Side-chain replacements in a minibinder against pyridoxine/pyridoxamine 5'-phosphate oxidase

The target was pyridoxine/pyridoxamine 5'-phosphate oxidase from Alteromonadales.

Target sequence: MSKLSDIRREYTLGGLHKEDLPGDPIELFSKWMEQARDSEVLSDPTAMSVATVDADGQPFQRIVLLKRFDKGGFVFFTNLESRKSQQIAINSKVSLLFPWHSLERQVAITGEAEPLSTAEVMKYFITRPKESQIAAWVSKQSSKISARQALESKFAEMKAKFSQGEVPLPKFWGGYIVKPTSIEFWQGGEHRLHDRFLYSKENSGWDISRLAP

Starting binder sequence: VTLDELFQAFLNVIDSVGIDDDELFEKLEDVLEADSIHEFFFHLYLVANQIADPSNPDLQRFRSLYFQFRREN

Here is the predicted structure of the unmutated complex.
Amino acid sequence: MSKLSDIRREYTLGGLHKEDLPGDPIELFSKWMEQARDSEVLSDPTAMSVATVDADGQPFQRIVLLKRFDKGGFVFFTNLESRKSQQIAINSKVSLLFPWHSLERQVAITGEAEPLSTAEVMKYFITRPKESQIAAWVSKQSSKISARQALESKFAEMKAKFSQGEVPLPKFWGGYIVKPTSIEFWQGGEHRLHDRFLYSKENSGWDISRLAP
Amino acid sequence: VTLDELFQAFLNVIDSVGIDDDELFEKLEDVLEADSIHEFFFHLYLVANQIADPSNPDLQRFRSLYFQFRREN
């Protein structure tokens, strides 16, 4: 039996039970994201479809990468001059879809996109654990590397990242946080028995409904 | 402006100041922790302004190329 088949069986045999659901859907999403990363059967578990609508209500969608999520919402970065950004400026309602089909899973999110400030976007690029990286450079320095050699090595690393198609941060680059109004979790089961649970945002938390397959 | 041109302009600032290797290492802490080319050059810009006098011609050239890089990227 292939490794992929074993992983699918593990997740589908467990099912999704209402009594095991946390009250906050972000906790469940965090657990599912961790499992998706640990399974190693997805090329990129952060890849999601973002649906936006134009002024006439026509939907458009494209793949973007989720950059961060927490109780405040789901963050992605994009070119502020893109069609998706122009559409969000007119109608902030969006939909996100995580198609984790190799795990017999899907997460669908509806909500409203709000722009991040430039300062909020820049925090992503400069916030990181400093202690571990400082320790690594101290270790390299004890091996007789000069400051100039370290600088030239770092430039070569950053230049390689840039030339391999990593998008630089242009002056029109920005981000959105999607504040969810609903989150649907779909788990495939044996013999086409699917578990579908919808979290709907309420004034004092989340209401959880089981949906028909 | 190319990435190599901008980087060489910074090296020219270092050479013009004659900064000690250990002192340079201390000032490069955030540079060596950069995760992108933009973060890398942003921190180089900060270091250059700390170590060189505003009238230094190599600093003036580096600053000019840095702002050109920012406009183009």
């Amino acid at each position: 039996m292939s490794k992929l088949s074993d992983i699918r069986r593990e997740y589908t045999l467990g099912g999704l039970h209402k009594e095991d659901l946390p009250g906050d859907p972000i906790e469940l999403f965090s657990k599912w994201m961790e499992q998706a990363r640990d399974s190693e059967v997805l090329s990129d578990p952060t890849a999601m479809s973002v649906a936006t609508v134009d002024a006439d209500g026509q939907p458009f969608q494209r793949i973007v990468l989720l950059k961060r999520f927490d109780k405040g919402g789901f963050v992605f970065f994009t070119n502020l001059e893109s069609r998706k950004s122009q559409q969000i400026a007119i109608n902030s309602k969006v939909s996100l879809l995580f198609p984790w089909h190799s795990l017999e899973r899907q997460v669908a999110i509806t909500g409203e996109a709000e722009p991040l400030s430039t300062a909020e976007v820049m925090k992503y690029f400069i916030t990181r654990p400093k202690e571990s990286q400082i320790a690594a450079w101290v270790s390299k320095q004890s091996s007789k590397i000069s400051a100039r050699q370290a600088l030239e090595s770092k430039f070569a690393e950053m230049k390689a990242k840039f030339s391999q198609g990593e998008v630089p941060l242009p002056k029109f680059w920005g981000g959105y946080i999607v504040k969810p109004t609903s989150i649907e979790f779909w788990q495939g089961g044996e013999h086409r028995l699917h578990d579908r649970f919808l979290y709907s945002k309420e004034n004092s938390g989340w209401d959880i409904s089981r949906l028909a397959p | 402006v190319t990435l190599d041109e901008l980087f060489q302009a910074f090296l020219n600032v270092i050479d013009s100041v004659g900064i000690d290797d250990d002192e340079l290492f201390e000032k490069l802490e955030d540079v060596l922790e950069a995760d992108s080319i933009h973060e890398f050059f942003f921190h180089l810009y900060l270091v250059a302004n700390q170590i060189a006098d505003p009238s230094n011609p190599d600093l003036q050239r580096f600053r000019s190329l840095y702002f050109q890089f920012r406009r183009e990227n």

All structures and effects on binding were computed, and none has been tested by experiment.

Ala34→Ser, in the loop between the binder's second and third helices, had a neutral influence on predicted binding. Both residues hydrogen-bonded to target Lys154 through their backbone, a contact that requires no particular side chain. The binder shifted on the target without gaining an advantage, and the starting design remained the incumbent, the best design so far.

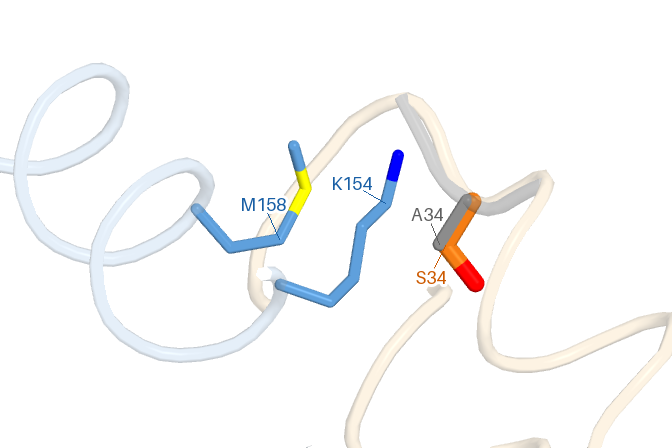
Ala34→Ser near target Lys154 and Met158, with the old binder laid onto the new pose; close-ups show old side chains in gray, new ones in orange and target residues in blue. Each close-up shows one of several predicted models, with close polar atoms joined by dashes; the text goes by what most predictions agree on, which may be fewer bonds.

With Asp4→Val + Val31→Tyr + Ala34→Leu, the binder was expected to bind less tightly. Asp4, in the first helix, had packed against target Phe155 and formed a salt bridge with Lys159, which valine cannot do. Val31, in the second helix, had only grazed target Leu151 and Lys154. The lost charge pair or the added bulk at positions 31 and 34 could have been responsible, but no reliable pose emerged, and the variant was discarded.

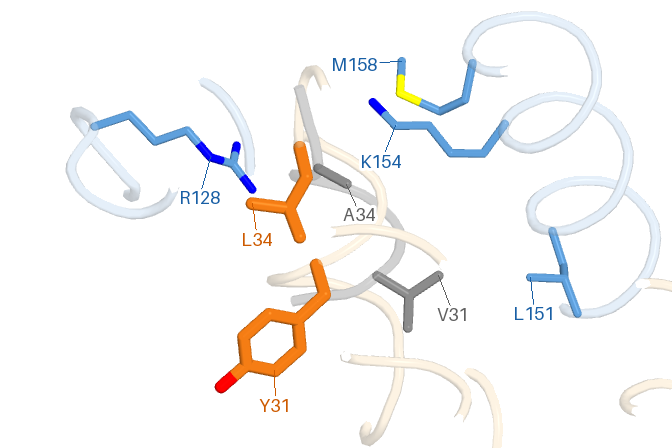
Ala34→Leu and Val31→Tyr laid onto the earlier pose, near target Arg128, Leu151, Lys154 and Met158.

The Glu33→Lys variant brought neither gain nor loss in predicted binding. Glu33, at the end of the second helix, had lain at the fringe of target Arg128 and Lys154, and the lysine merely brushed Lys154 in a shifted pose. Reversing the charge probably mattered little because the glutamate had no firm partner in this design. The incumbent stood.

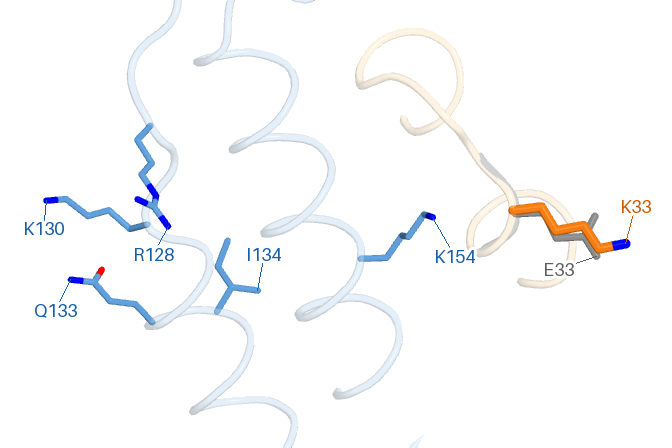
Glu33→Lys near target Arg128, Lys130 and Lys154.

Phe25→Arg, in the second helix, neither helped nor hurt modeled binding. The phenylalanine had rested against target Ser146, Ala147 and Ala150. Arginine kept the contact with Ala147 and hydrogen-bonded to the backbone of target Ile145. The polar contact apparently made up for the lost packing and no more, so the replacement was not kept.

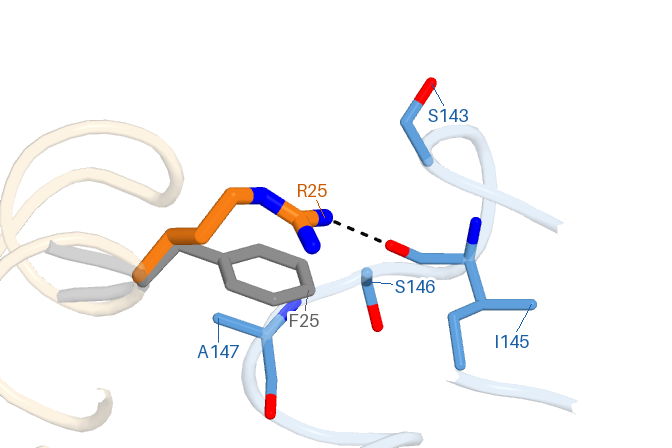
Phe25→Arg near target Ile145, Ser146 and Ala147, with the old binder laid onto the new pose.

Introduced into the incumbent, Asp35→Pro + Ser36→Asp + Ile37→Leu boosted predicted binding. The old loop residues 35 and 36 had scarcely reached the target. Now Pro35 packed against target Phe77 and Trp173, aromatic partners well suited to its nonpolar ring, and Asp36 formed a salt bridge with target Lys67. Leu37, at the start of the third helix, kept isoleucine's contacts with target Met158 and Phe162 but not Phe155, while binder Tyr45 gained contact with target Ser43. The loop seemed to have found a new anchorage, although no single replacement could be credited. This variant became the incumbent.

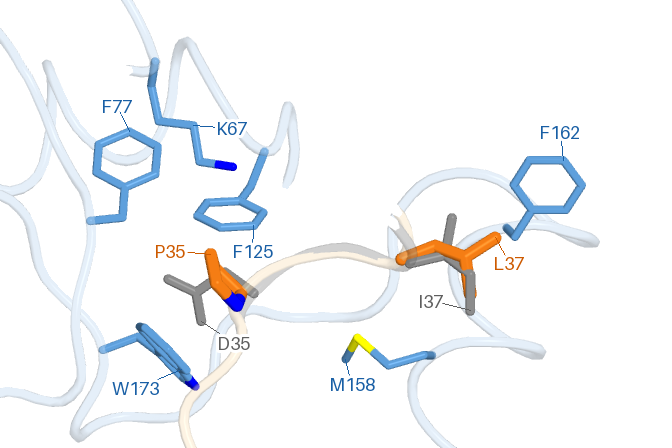
Asp35→Pro and Ile37→Leu near target Phe77, Met158, Phe162 and Trp173, with the old binder laid onto the new pose.

Ala34→Ser, made this time in the remodeled loop, favored binding in the prediction and was carried forward. The backbone hydrogen bond to target Lys154 was present before and after, so the contacts did not explain the gain. A replacement that is neutral in one sequence can evidently matter once its neighbors change.

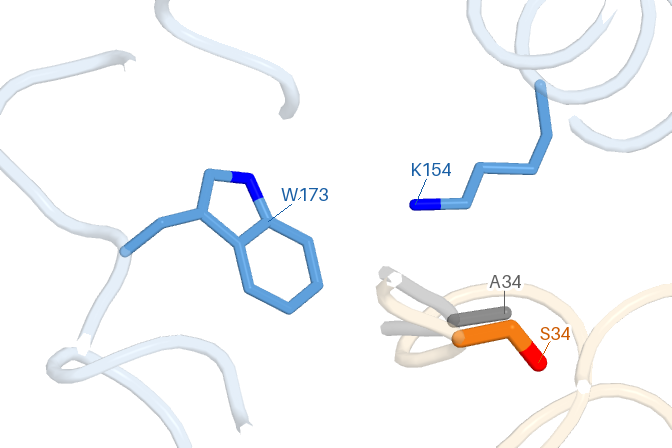
Ala34→Ser near target Lys154 and Trp173.

With Asp20→Glu + Phe25→Gly + Glu26→Arg, tighter binding was expected. Neither position 20, in a loop, nor position 26, in the second helix, made lasting contact before or after. Glycine gave up the ring's packing on target Ile145, Ser146, Ala147 and Ala150, retaining only a light touch on Ala147. Meanwhile binder Ile14 gained packing on target Arg148, and binder Asp21 on target Ala147. Removing the ring may have let these neighbors settle closer, but the replacements were not separated. All three entered the incumbent.

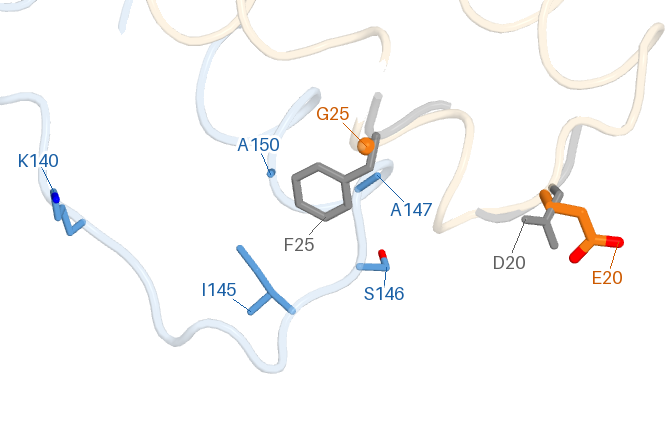
Phe25→Gly and Asp20→Glu near target Ile145, Ser146, Ala147 and Ala150.

The Phe40→Val variant was predicted to bind far worse and was dropped. From the third helix, Phe40 had packed against Leu151, Lys154 and Phe155 on one face of a target helix, whereas valine reached only Met158. The newly gained packing of binder Ile14 and Asp21 disappeared, as did a salt bridge that binder Glu33 had by now formed with target Lys84. The large ring therefore appeared to support the seating of the whole binder.

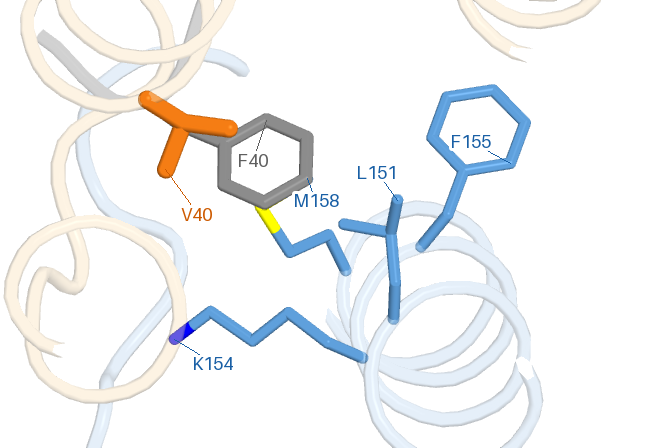
Phe40→Val near target Leu151, Lys154, Phe155 and Met158.

Glu33→Gln hurt computed binding severely and was rejected. Glutamine has nearly the shape of glutamate but lacks its charge. It lost the salt bridge to target Lys84 and only skimmed target Asn79 and Lys140, and binder Asp36 lost a hydrogen bond to target Tyr124. Position 33 had tolerated even lysine earlier, but its negative charge seemed to matter now that it had a partner.

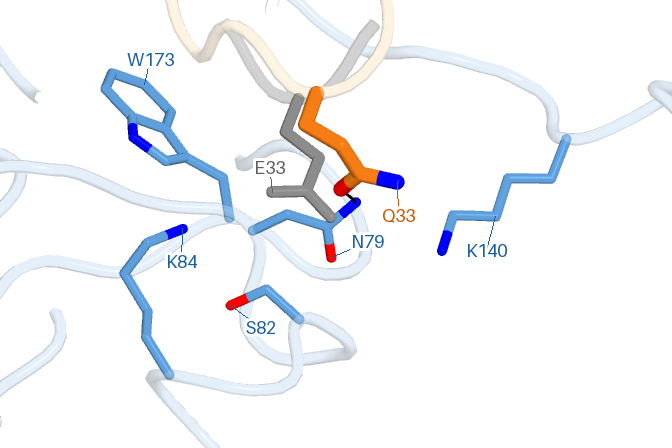
Glu33→Gln near target Asn79, Lys84 and Lys140.

Placed in the same incumbent, Glu33→Met greatly impaired predicted binding and was also set aside. Methionine is long and flexible but cannot pair with the charge of target Lys84, and the binder could no longer be placed with confidence. This supported the inference that reach alone was insufficient here.

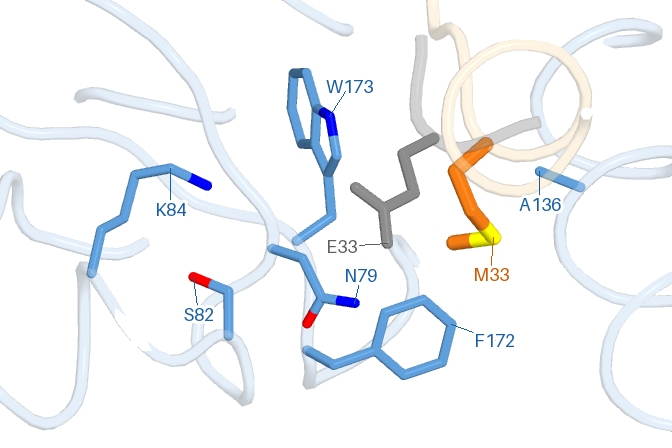
Glu33→Met near target Asn79, Ser82, Lys84 and Trp173.

Leu3→Glu, near the start of the first helix, favored modeled binding and gave a new incumbent. Leucine had packed on target Phe155 and Phe162, and glutamate packed on Phe155 and Lys159. An acidic group near that lysine may have been electrostatically favorable, although no salt bridge appeared.

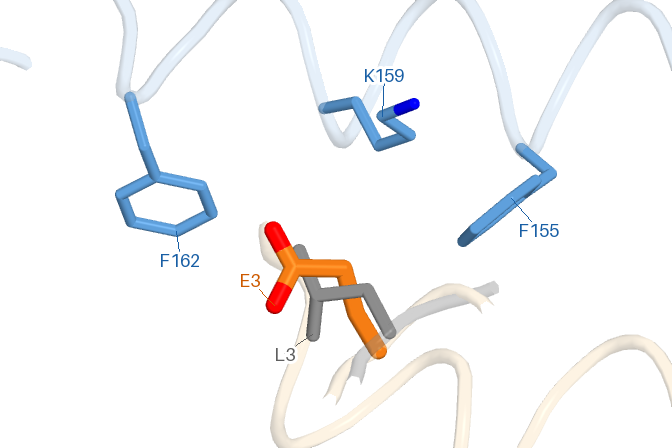
Leu3→Glu near target Phe155, Lys159 and Phe162.

With Leu11→Gly + Glu33→Thr + Tyr45→Gln, the binder was expected to bind much less tightly. Packing faded to marginal contact both between position 11, in the first helix, and target Arg148, and between position 45, in the third, and target Ser43. Thr33 lost glutamate's packing on target Ser82 and its bridge to Lys84. Binder Glu3, Glu39 and His43 also lost packing on target Lys159, Val64 and Ile63, respectively. Given the earlier results, position 33 was a likely contributor, though not necessarily the only one. The incumbent was retained.

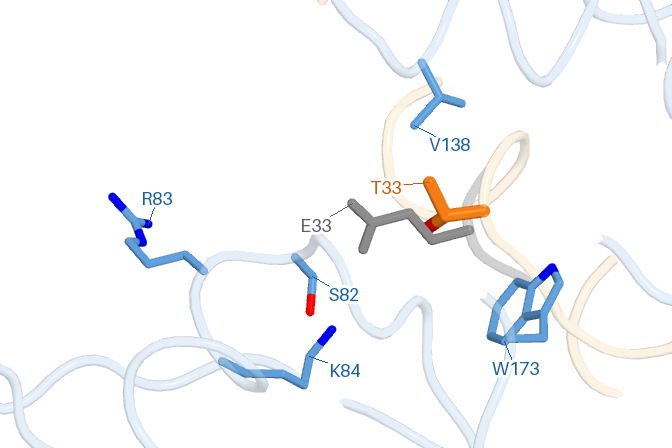
Glu33→Thr near target Ser82, Lys84 and Trp173.

The Ser34→Ala + Pro35→Asp + Asp36→Ser variant was far worse in predicted binding and was abandoned. It restored the original loop, removing the proline that lay against target Phe77 and Trp173 and the aspartate that engaged target Lys67 and Tyr124. No dependable pose was found, which suggested that the design had come to rely on the remodeled loop.

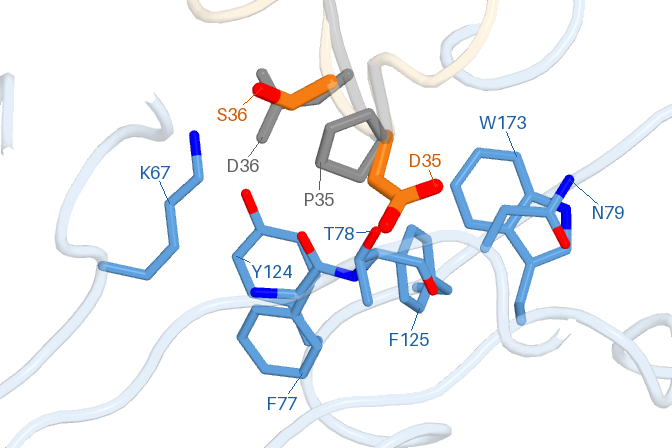
Pro35→Asp and Asp36→Ser laid onto the earlier pose, near target Lys67, Phe77, Tyr124 and Trp173.

Glu33→Ile + Glu39→Asp + Tyr66→Leu badly hurt computed binding and was not adopted. Isoleucine removed the charge facing target Lys84. Glu39, in the third helix, had packed on target Val64 and Leu65, hydrogen-bonded to the Leu65 backbone and paired with Lys67, all of which a shorter aspartate might struggle to reach. In the fourth helix, leucine could not reproduce the hydrogen bond from Tyr66 to the backbone of target Ser43. The pose was uncertain, and the blame could not be divided.

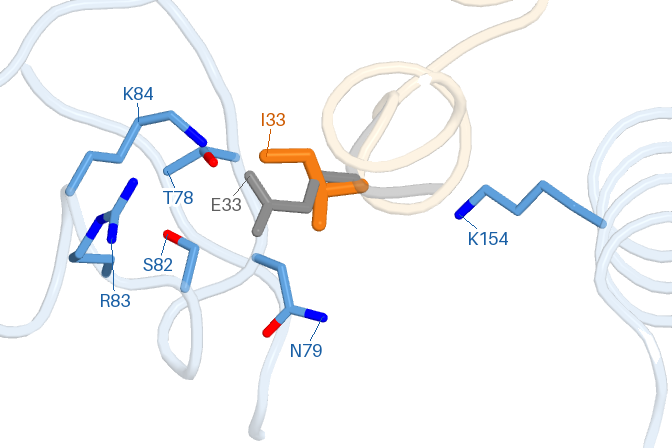
Glu33→Ile laid onto the earlier pose, near target Asn79, Ser82 and Lys84.

Swapped into the incumbent, Arg70→Tyr sharply impaired predicted binding, left no credible pose and was rejected. From the fourth helix, Arg70 had packed on target Ser43 and hydrogen-bonded to the backbone of both Leu42 and Ser43. A flexible side chain with several hydrogen-bond donors suits an exposed loop backbone, and a rigid ring with one hydroxyl probably could not substitute.

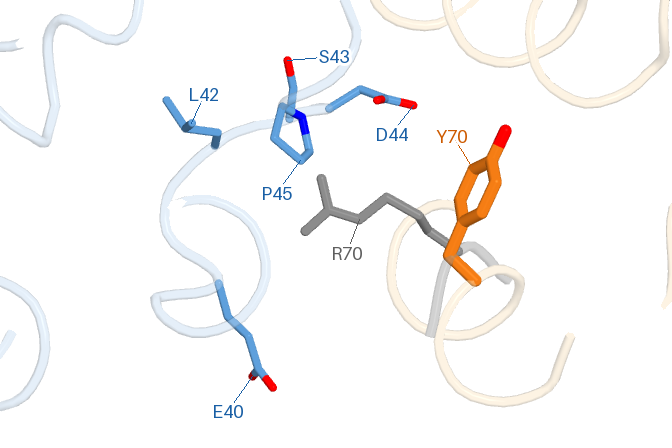
Arg70→Tyr laid onto the earlier pose, near target Leu42, Ser43 and Asp44.

Asp36→Ser, made alone in the binder's loop, strongly disfavored modeled binding and was discarded. Aspartate had formed a salt bridge with target Lys67 and a hydrogen bond with Tyr124. With the shorter, uncharged serine, no trustworthy pose remained. Losing this carboxylate was thus enough to produce a setback like that of reverting positions 34 to 36 together.

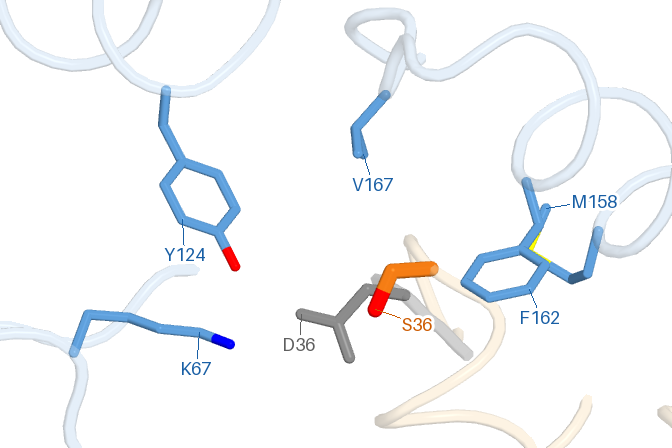
Asp36→Ser near target Lys67 and Tyr124.

With Leu32→Phe, late in the second helix, the binder was expected to bind more tightly. Phenylalanine preserved the packing on target Ala150 and Lys154 and the backbone hydrogen bond to Lys154, and it also reached target Leu151. Binder Tyr66 gained packing on target Ser43, while binder Glu3 and Leu28 lost theirs on target Lys159 and Ala147, respectively. Fuller coverage of the nonpolar helix face plausibly outweighed these losses, and the variant became the incumbent.

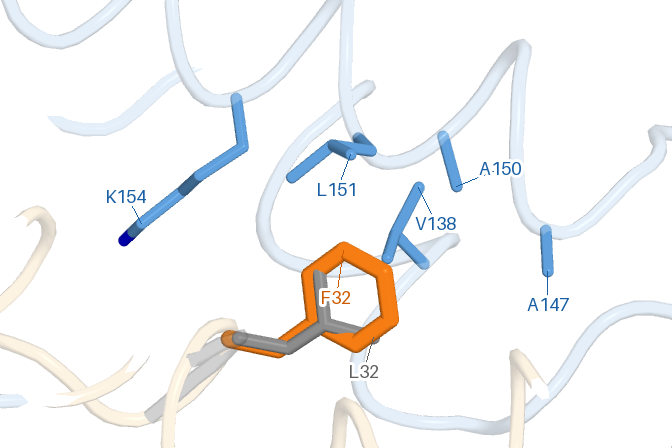
Leu32→Phe near target Ala150, Leu151 and Lys154.

The Glu3→Trp variant bound worse in the prediction and was dropped. Glutamate had packed only on target Phe155, whereas tryptophan extended to Lys159 and Phe162 as well. The added contacts did not account for the decline, but glutamate had now outperformed both leucine and tryptophan, suggesting that this end of the helix preferred charge to hydrophobic bulk.

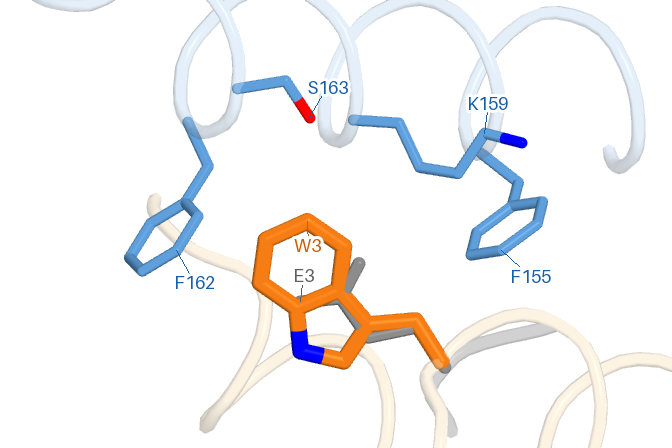
Glu3→Trp near target Phe155, Lys159 and Phe162.

The best design overall carried Leu3→Glu + Asp20→Glu + Phe25→Gly + Glu26→Arg + Leu32→Phe + Ala34→Ser + Asp35→Pro + Ser36→Asp + Ile37→Leu. It was predicted to bind far better than the starting design, with a confidently modeled interface.

Final binder sequence: VTEDELFQAFLNVIDSVGIEDDELGRKLEDVFESPDLHEFFFHLYLVANQIADPSNPDLQRFRSLYFQFRREN

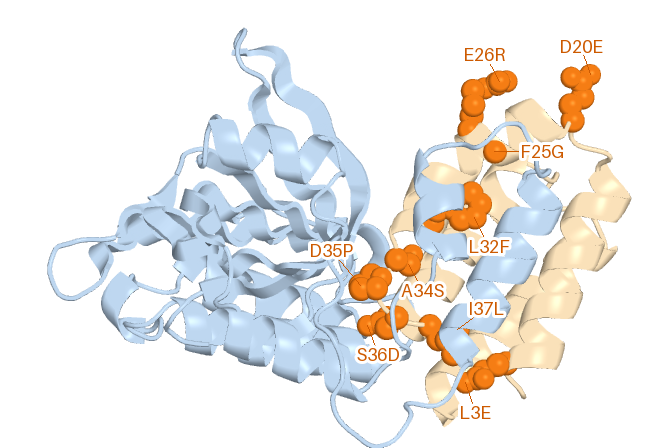
The final complex, with the target in pale blue, the binder in pale orange and side chains that differ from the start as orange spheres.

For this target, the predictions favored large nonpolar side chains against the helix face bearing Leu151, Lys154 and Phe155, particularly phenylalanine at binder positions 32 and 40. They also favored well-placed acids, with binder Glu33 facing target Lys84 and binder Asp36 engaging target Lys67 and Tyr124. Binder Arg70 supplied hydrogen bonds to the target backbone at Ser43, and serine at binder position 34 was preferred to alanine in the remodeled loop. Other contacts in the final model were never tested singly: binder Pro35 on target Phe77 and Trp173, binder Phe7 on the same helix face as Phe40, and salt bridges from binder Asp4, Asp15 and Glu39 to target Lys159, Arg148 and Lys67, respectively.

The predictions argued against neutralizing binder positions 33 or 36 once their salt bridges had formed, shrinking Phe40 to valine, or exchanging Arg70 for tyrosine. Nor did they reward bulk everywhere, since binder position 25 could do without its ring and position 3 fared best with glutamate.